Mutating a minibinder against a Salinispira pacifica methyltransferase-related protein

The target is a methyltransferase-related protein from Salinispira pacifica.

Target sequence: MGSLDGCNVLDYGGGEEEVLARMLREQGVRADCWDPVYGHNTLESAPYHRIICCEAAEHFARPGNEFRRMKNLLRSGGLIYVVTRLSDTIDQPLTWWYINDSTHLVFYSCRSWEYIADSFGFTLLRCDSKSQILLQG

Starting binder sequence: MSPEERERYRRAAFRYIDVAFEFLGVELARAMAELLEKSDLPYASPEDRERVRRALERARRRR

Predicted starting complex, target first:
């Protein structure tokens, strides 16, 4: 990953304290945090060159809404780095059915991320079959 | 920095250290590694402890 000079960064689901965004700002990087549960919904630096979605996607109540939002916030050719536990046994369509139930946990596989990429207009650049996914907008 | 605030920064460093090395740059990753060196990481699984240990080793290299 190259220099962040001139890059705008978004921490998607960054939590109550906005710590990553604050640490990035201390390094001179323009950074915002999106987490409306904690009132972090200011997106002054949009569109973003890089979006971090670290240990957040498994908690999305309506994942389609979140991926659509990230696509709209992402600069053309921009990158989304996702970290979430992956399971090879999860059928992607079945995972989407469970999202709307009162049961809360979303399970992902690399096939899930292929589906998400196709559905929302990303290119899937990397899926390591364990926890790391790289998407390009 | 209060002890509570320092612990929140340590939890963030634990969460983001690999992202920093892979995606956000060595200087941020090194700052996160410094926060983690003084932590017991009671919230970490054995796999996560090994992940952080490897990241700390990467941060100490002179390259």
């Amino acid at each position: 990953m190259g220099s962040l000079d001139g890059c705008n960064v978004l921490d998607y689901g960054g939590g109550e304290e906005e710590v990553l965004a604050r640490m990035l700002r201390e390094q001179g990087v323009r950074a915002d945090c999106w987490d409306p549960v904690y009132g972090h919904n200011t997106l002054e630096s949009a569109p973003y060159h890089r979006i971090i979605c670290c240990e957040a996607a498994e908690h999305f109540a309506r994942p389609g809404n979140e991926f659509r939002r990230m696509k709209n916030l992402l600069r053309s050719g921009g990158l989304i780095y996702v970290v979430t536990r992956l399971s090879d046994t999860i059928d992607q369509p079945l995972t989407w059915w469970y999202i709307n139930d009162s049961t809360h946990l979303v399970f992902y596989s690399c096939r899930s991320w292929e589906y998400i990429a196709d559905s929302f207009g990303f290119t899937l650049l990397r899926c390591d079959s364990k926890s790391q996914i790289l998407l390009q907008g | 920095m209060s002890p509570e605030e320092r612990e929140r920064y340590r939890r963030a460093a634990f969460r983001y250290i690999d992202v920093a090395f892979e995606f956000l740059g060595v200087e941020l990753a090194r700052a996160m590694a410094e926060l983690l060196e003084k932590s017991d990481l009671p919230y970490a699984s054995p796999e996560d402890r090994e992940r952080v240990r490897r990241a700390l080793e990467r941060a100490r290299r002179r390259r």

All structures and binding outcomes described here are computed predictions, and none has been measured.

1. The first design makes the mutation Glu47→Gln in helix 3 of the binder, where the glutamate only grazes the target's Lys130. Predicted affinity is higher than for the starting binder. Gln47 makes no lasting contact with the target, so the contacts do not explain the gain. This becomes the best design so far, and Gln47 is carried forward.

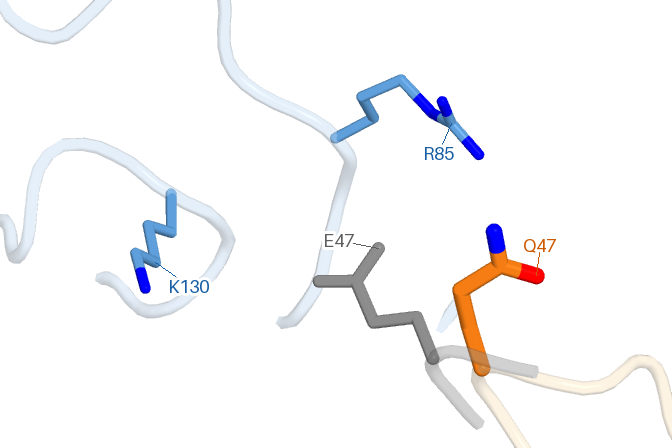
Glu47→Gln, with the old side chain in gray, the new one in orange, and target residues Arg85 and Lys130 in blue. Dashes in these pictures mark polar contacts in a single prediction; only those that persist from model to model count as bonds in the text.

2. Glu5→Gln alters a helix 1 residue that forms a salt bridge with the target's Arg22. The design is expected to be a much weaker binder than the best so far. Gln5 merely brushes target Glu17. Glutamine is about the size of glutamate but neutral, so the missing charge pair is the likely cause. Glu5 stays.

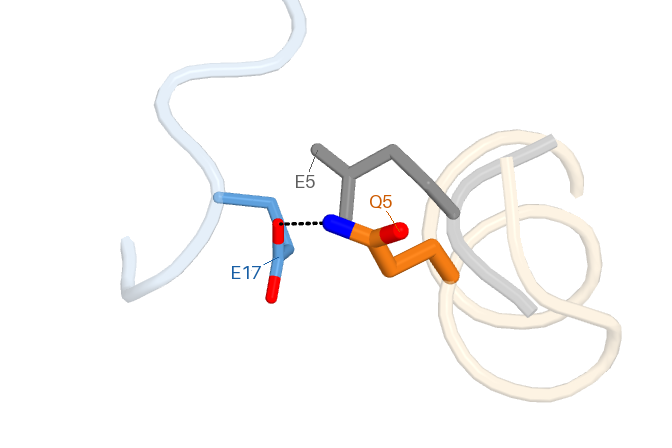
Glu5→Gln beside target Glu17, with the old binder laid onto the new pose.

3. Phe21→Glu replaces a helix 1 ring that has no persistent contact with the target. The result is a predicted loss of affinity. Glu21 does not engage the target either, so any effect is probably indirect, perhaps through the packing of the binder's own helices. Phe21 is kept.

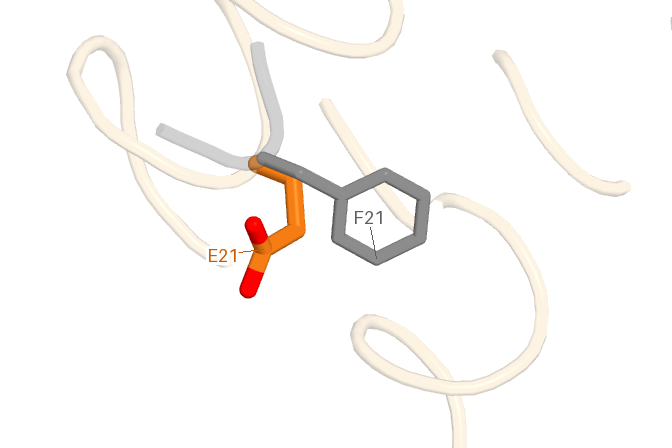
Phe21→Glu, with no target residue near enough to be drawn.

4. In helix 2, Leu28→Arg changes a side chain that rests against the target's Met23, Leu24 and Gln27. The mutation is predicted to weaken binding greatly, and it is dropped. No reliable bound arrangement emerges for this design. A long, charged side chain probably fits poorly against the nonpolar methionine and leucine of this target helix.

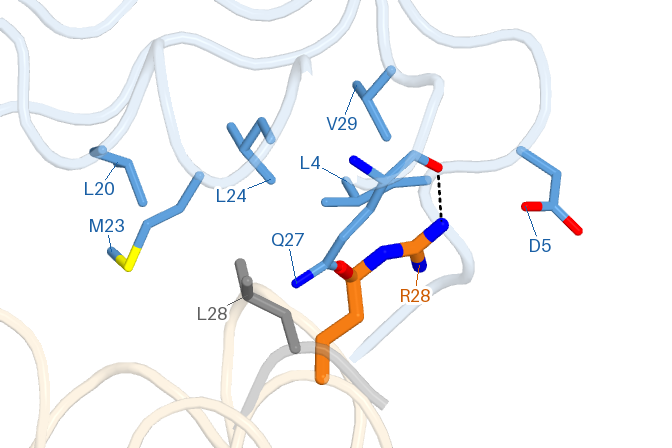
Leu28→Arg among target residues including Leu20, Met23, Leu24 and Gln27.

5. Tyr16→Lys replaces a helix 1 tyrosine that hydrogen-bonds to the target's Asp11 and lies against that residue, Leu20, Ile52 and Cys54. Predicted affinity is far lower, and the binder can no longer be placed on the target with confidence. Lysine could in principle pair with aspartate, but it presumably cannot replace a ring that fills a largely nonpolar site while presenting a hydroxyl to Asp11. Tyr16 remains.

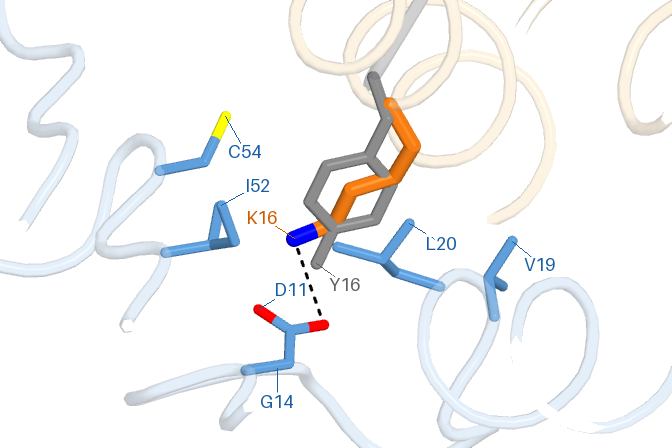
Tyr16→Lys with nearby target residues, including Asp11, Leu20, Ile52 and Cys54.

6. Phe23→Leu lies near the end of helix 1. The phenylalanine contacts the target's Arg50, Ile52, Leu79, Ile80, Tyr81 and Leu134, with a backbone hydrogen bond to Arg50. A large predicted loss follows, so Phe23 is retained. The modelled complex is too uncertain to assign new contacts. Leucine is also hydrophobic, which suggests that this surface of target strands needs the size and flat shape of the ring.

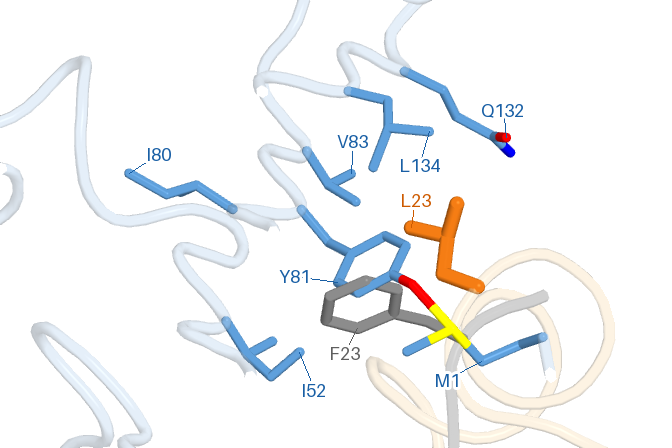
Phe23→Leu amid target residues including Ile52, Ile80, Tyr81 and Leu134.

7. Tyr9→Phe removes the hydroxyl from a helix 1 residue that sits against the target's Val19, Met23 and Glu26 and hydrogen-bonds to Glu26. This is expected to reduce affinity sharply, and Tyr9 stays. The design has no dependable binding geometry. Since the two side chains differ only by the hydroxyl, its bond to Glu26 appears to matter.

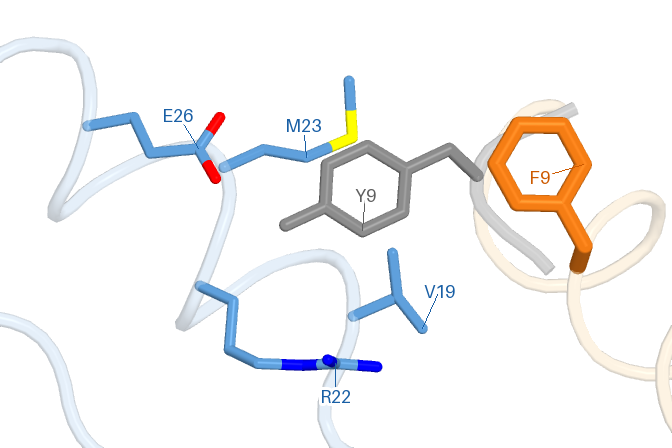
Tyr9→Phe laid onto the earlier design's pose, with target Val19, Arg22, Met23 and Glu26.

8. Leu28→Thr puts a smaller, more polar residue where leucine meets the target's Met23, Leu24 and Gln27. The design is expected to be a far weaker binder and is set aside. Thr28 reaches only Leu24, while binder Arg15 gains packing against target Cys54. The short, β-branched threonine probably covers the nonpolar patch less well, and it is also less favorable in a helix.

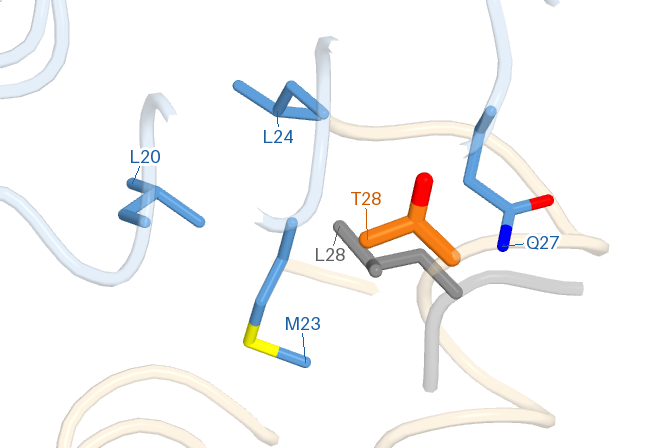
Leu28→Thr facing target Leu20, Met23, Leu24 and Gln27.

9. Tyr9→His substitutes a smaller ring for the tyrosine that touches target Val19 and Met23 and bonds to Glu26. The predicted loss is large, and the mutation is discarded. Where the binder sits becomes uncertain. Histidine can donate a hydrogen bond, but it may be too short to reach Glu26 and too polar for the valine and methionine.

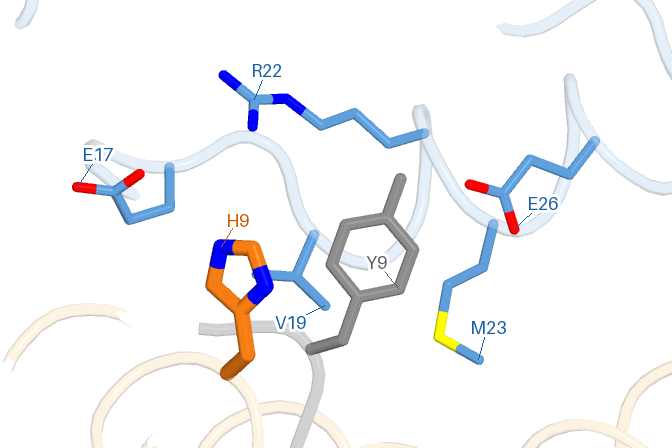
Tyr9→His near target Glu17, Val19, Arg22, Met23 and Glu26.

10. Ala31→Gly removes a helix 2 methyl group that makes only glancing contact with the target's Gln27. The mutation is predicted to strengthen binding. Gly31 has no stable target contact, and glycine usually destabilizes helices, so the reason is unclear; it may let helix 2 settle differently beside the target. The best design so far now carries both Gly31 and Gln47.

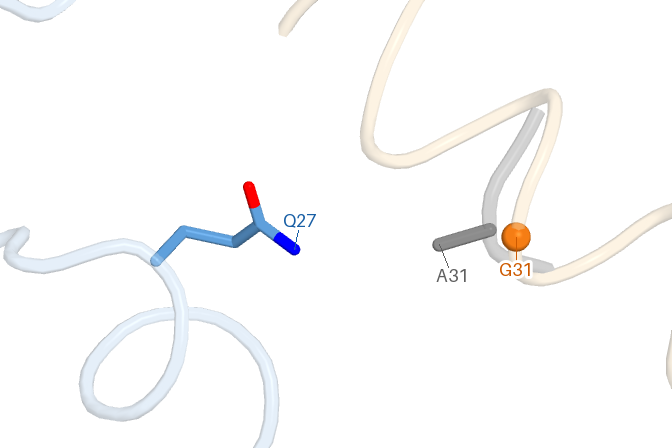
Ala31→Gly next to target Gln27.

11. Glu22→Arg reverses the charge of a helix 1 residue that leans on the target's Tyr81. Predicted affinity is much lower than for the best design so far, so Glu22 is kept. Arg22 of the binder lies against target Gln132 instead. Binder Arg8 trades its packing against target Glu17 for a salt bridge with Glu16, and binder Arg15 gains packing against target Cys54 and Glu55. Meanwhile, binder Glu5 loses its salt bridge to the target's Arg22, and binder Tyr9 leaves target Met23. Changes this distant suggest that the whole helix shifts to a less favorable position.

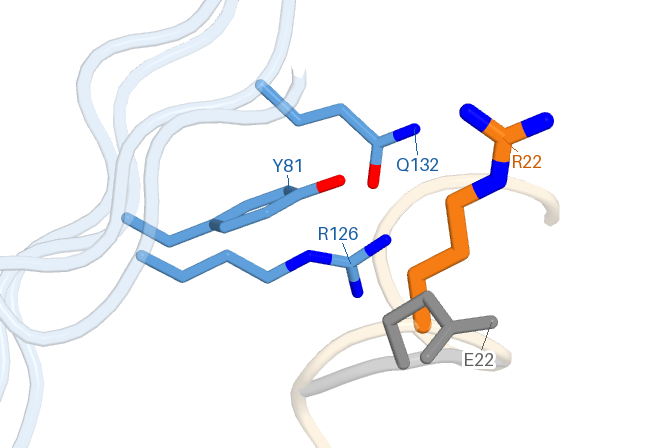
Glu22→Arg with target Tyr81, Arg126 and Gln132.

12. Tyr9→Trp enlarges the ring that contacts target Val19, Met23 and Glu26 and whose hydroxyl bonds to Glu26. This is predicted to weaken binding greatly, and the tyrosine is retained. Trp9 touches the same residues but makes no hydrogen bond to Glu26. Together with the phenylalanine and histidine designs, this implies that aromatic packing is not enough without a well-placed donor.

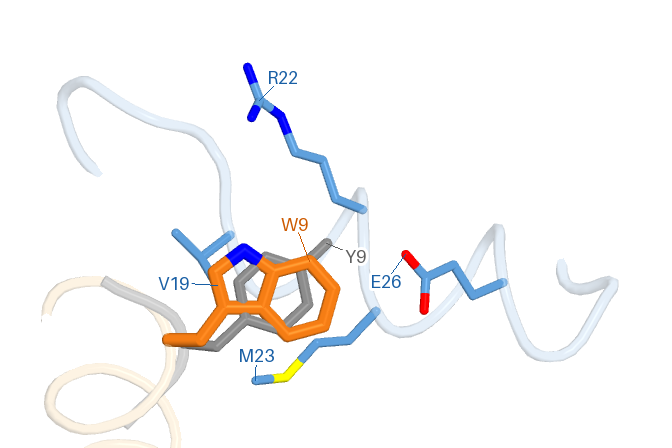
Tyr9→Trp against target Val19, Arg22, Met23 and Glu26.

13. Leu28→Ile moves the branch point of a side chain that, in the best design so far, rests on target Leu24. The mutation is expected to reduce affinity and is not kept. Ile28 instead contacts target Leu4 and makes a backbone hydrogen bond to Gln27. Binder Ala13 gains packing against target Met23, as does binder Arg15 against Cys54 and Glu55. However, binder Glu5, Arg8 and Tyr9 lose their respective contacts with target Arg22, Glu17 and Met23. Leucine's shape, as well as its nonpolar character, seems to help seat the binder.

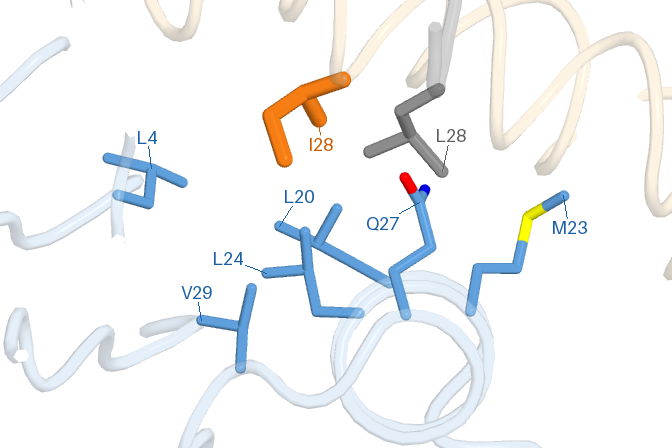
Leu28→Ile among target residues including Leu4, Met23, Leu24 and Gln27.

14. Ala59→Leu adds bulk at a helix 3 position with no sustained target contact. Predicted affinity is lower, so Ala59 stays. The leucine likewise forms no lasting contact with the target, and the interface offers no explanation for the loss.

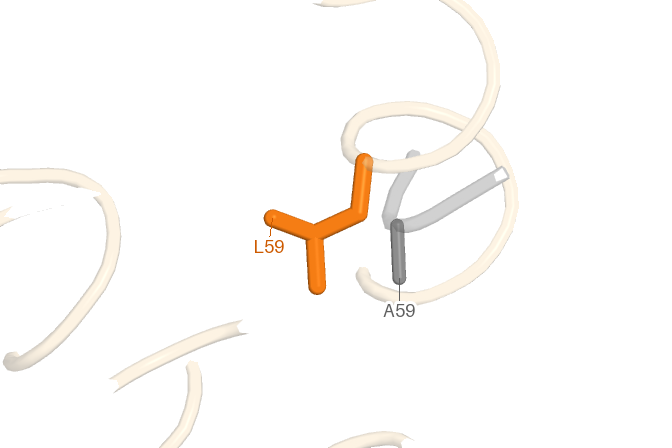
Ala59→Leu, with no target residue close enough to show.

15. Glu5→Asp shortens the side chain that pairs with the target's Arg22 while keeping its charge. The design is expected to be a much weaker binder and is not carried forward. Asp5 holds no steady contact with the target. Binder Glu22 also leaves target Tyr81, although binder Arg15 gains packing against Cys54. Taken with the glutamine design, this suggests that the salt bridge needs both the charge and the reach of glutamate.

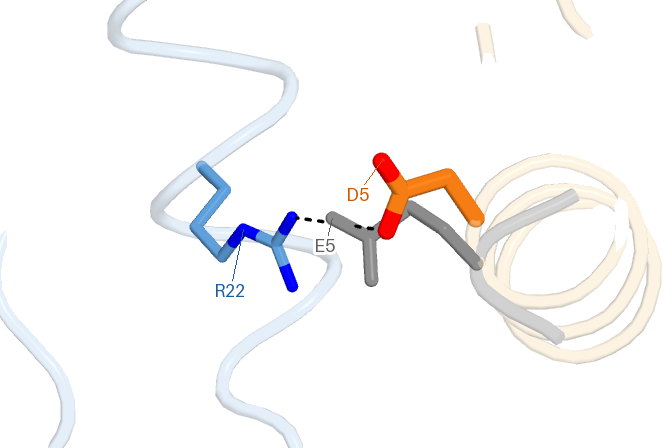
Glu5→Asp with target Arg22.

16. Tyr9→Arg puts a positive charge in place of the ring that covers target Val19 and Met23 and bonds to Glu26. The outcome is a large predicted loss, and Tyr9 remains. No trustworthy bound structure is found. Arginine might pair with Glu26, but its flexible chain probably cannot reproduce tyrosine's combination of a flat surface and a fixed donor, and the target's nearby Arg22 may repel it.

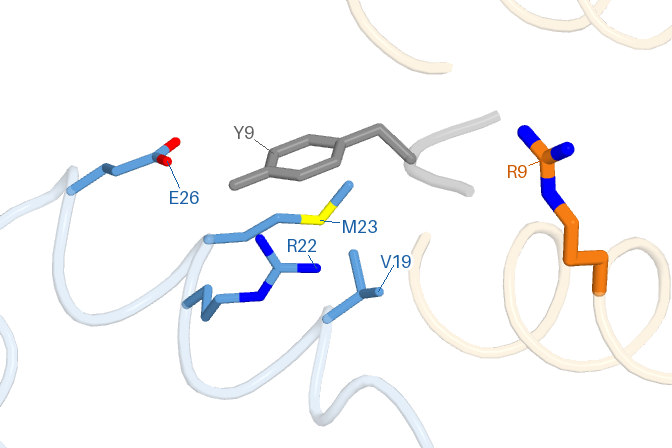
Tyr9→Arg laid onto the earlier design's pose, with target Val19, Arg22, Met23 and Glu26.

The best design overall is design 10, which combines Ala31→Gly and Glu47→Gln. Its predicted affinity is far higher than that of the starting binder, and its interface is modelled with confidence.

Final binder sequence: MSPEERERYRRAAFRYIDVAFEFLGVELARGMAELLEKSDLPYASPQDRERVRRALERARRRR

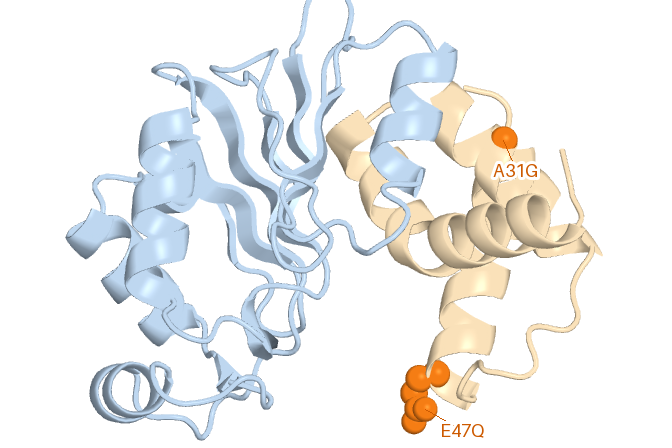
The whole final complex, with the target in pale blue, the binder in pale orange, and the Ala31→Gly and Glu47→Gln sites as orange spheres.

The predictions favor a binder that lays helix 1 across a largely nonpolar target surface and secures it with precisely placed polar groups. Position 5 needs glutamate to reach target Arg22. Positions 9 and 16 favor tyrosine: the first covers target Val19 and Met23 while bonding to Glu26, and the second covers Leu20, Ile52 and Cys54 while bonding to Asp11. Position 23 favors a broad phenylalanine ring against the target strands, position 22 glutamate over arginine beside target Tyr81, and position 28 leucine against target Leu24. Binder Arg8, Ala12, Arg15, Val19 and Leu24 complete the modelled interface, although no design tests them.

The predictions argue against even conservative replacements at the tested interface positions, whether these remove a hydroxyl, shorten an acid, shrink a ring or move a branch. They also disfavor positive charges at those sites. The predicted gains come from binder positions 31 and 47, which scarcely meet the target, yet the losses at positions 21 and 59 show that residues outside the interface are not automatically safe to change. The favored course is to preserve the central contacts and test peripheral mutations one at a time.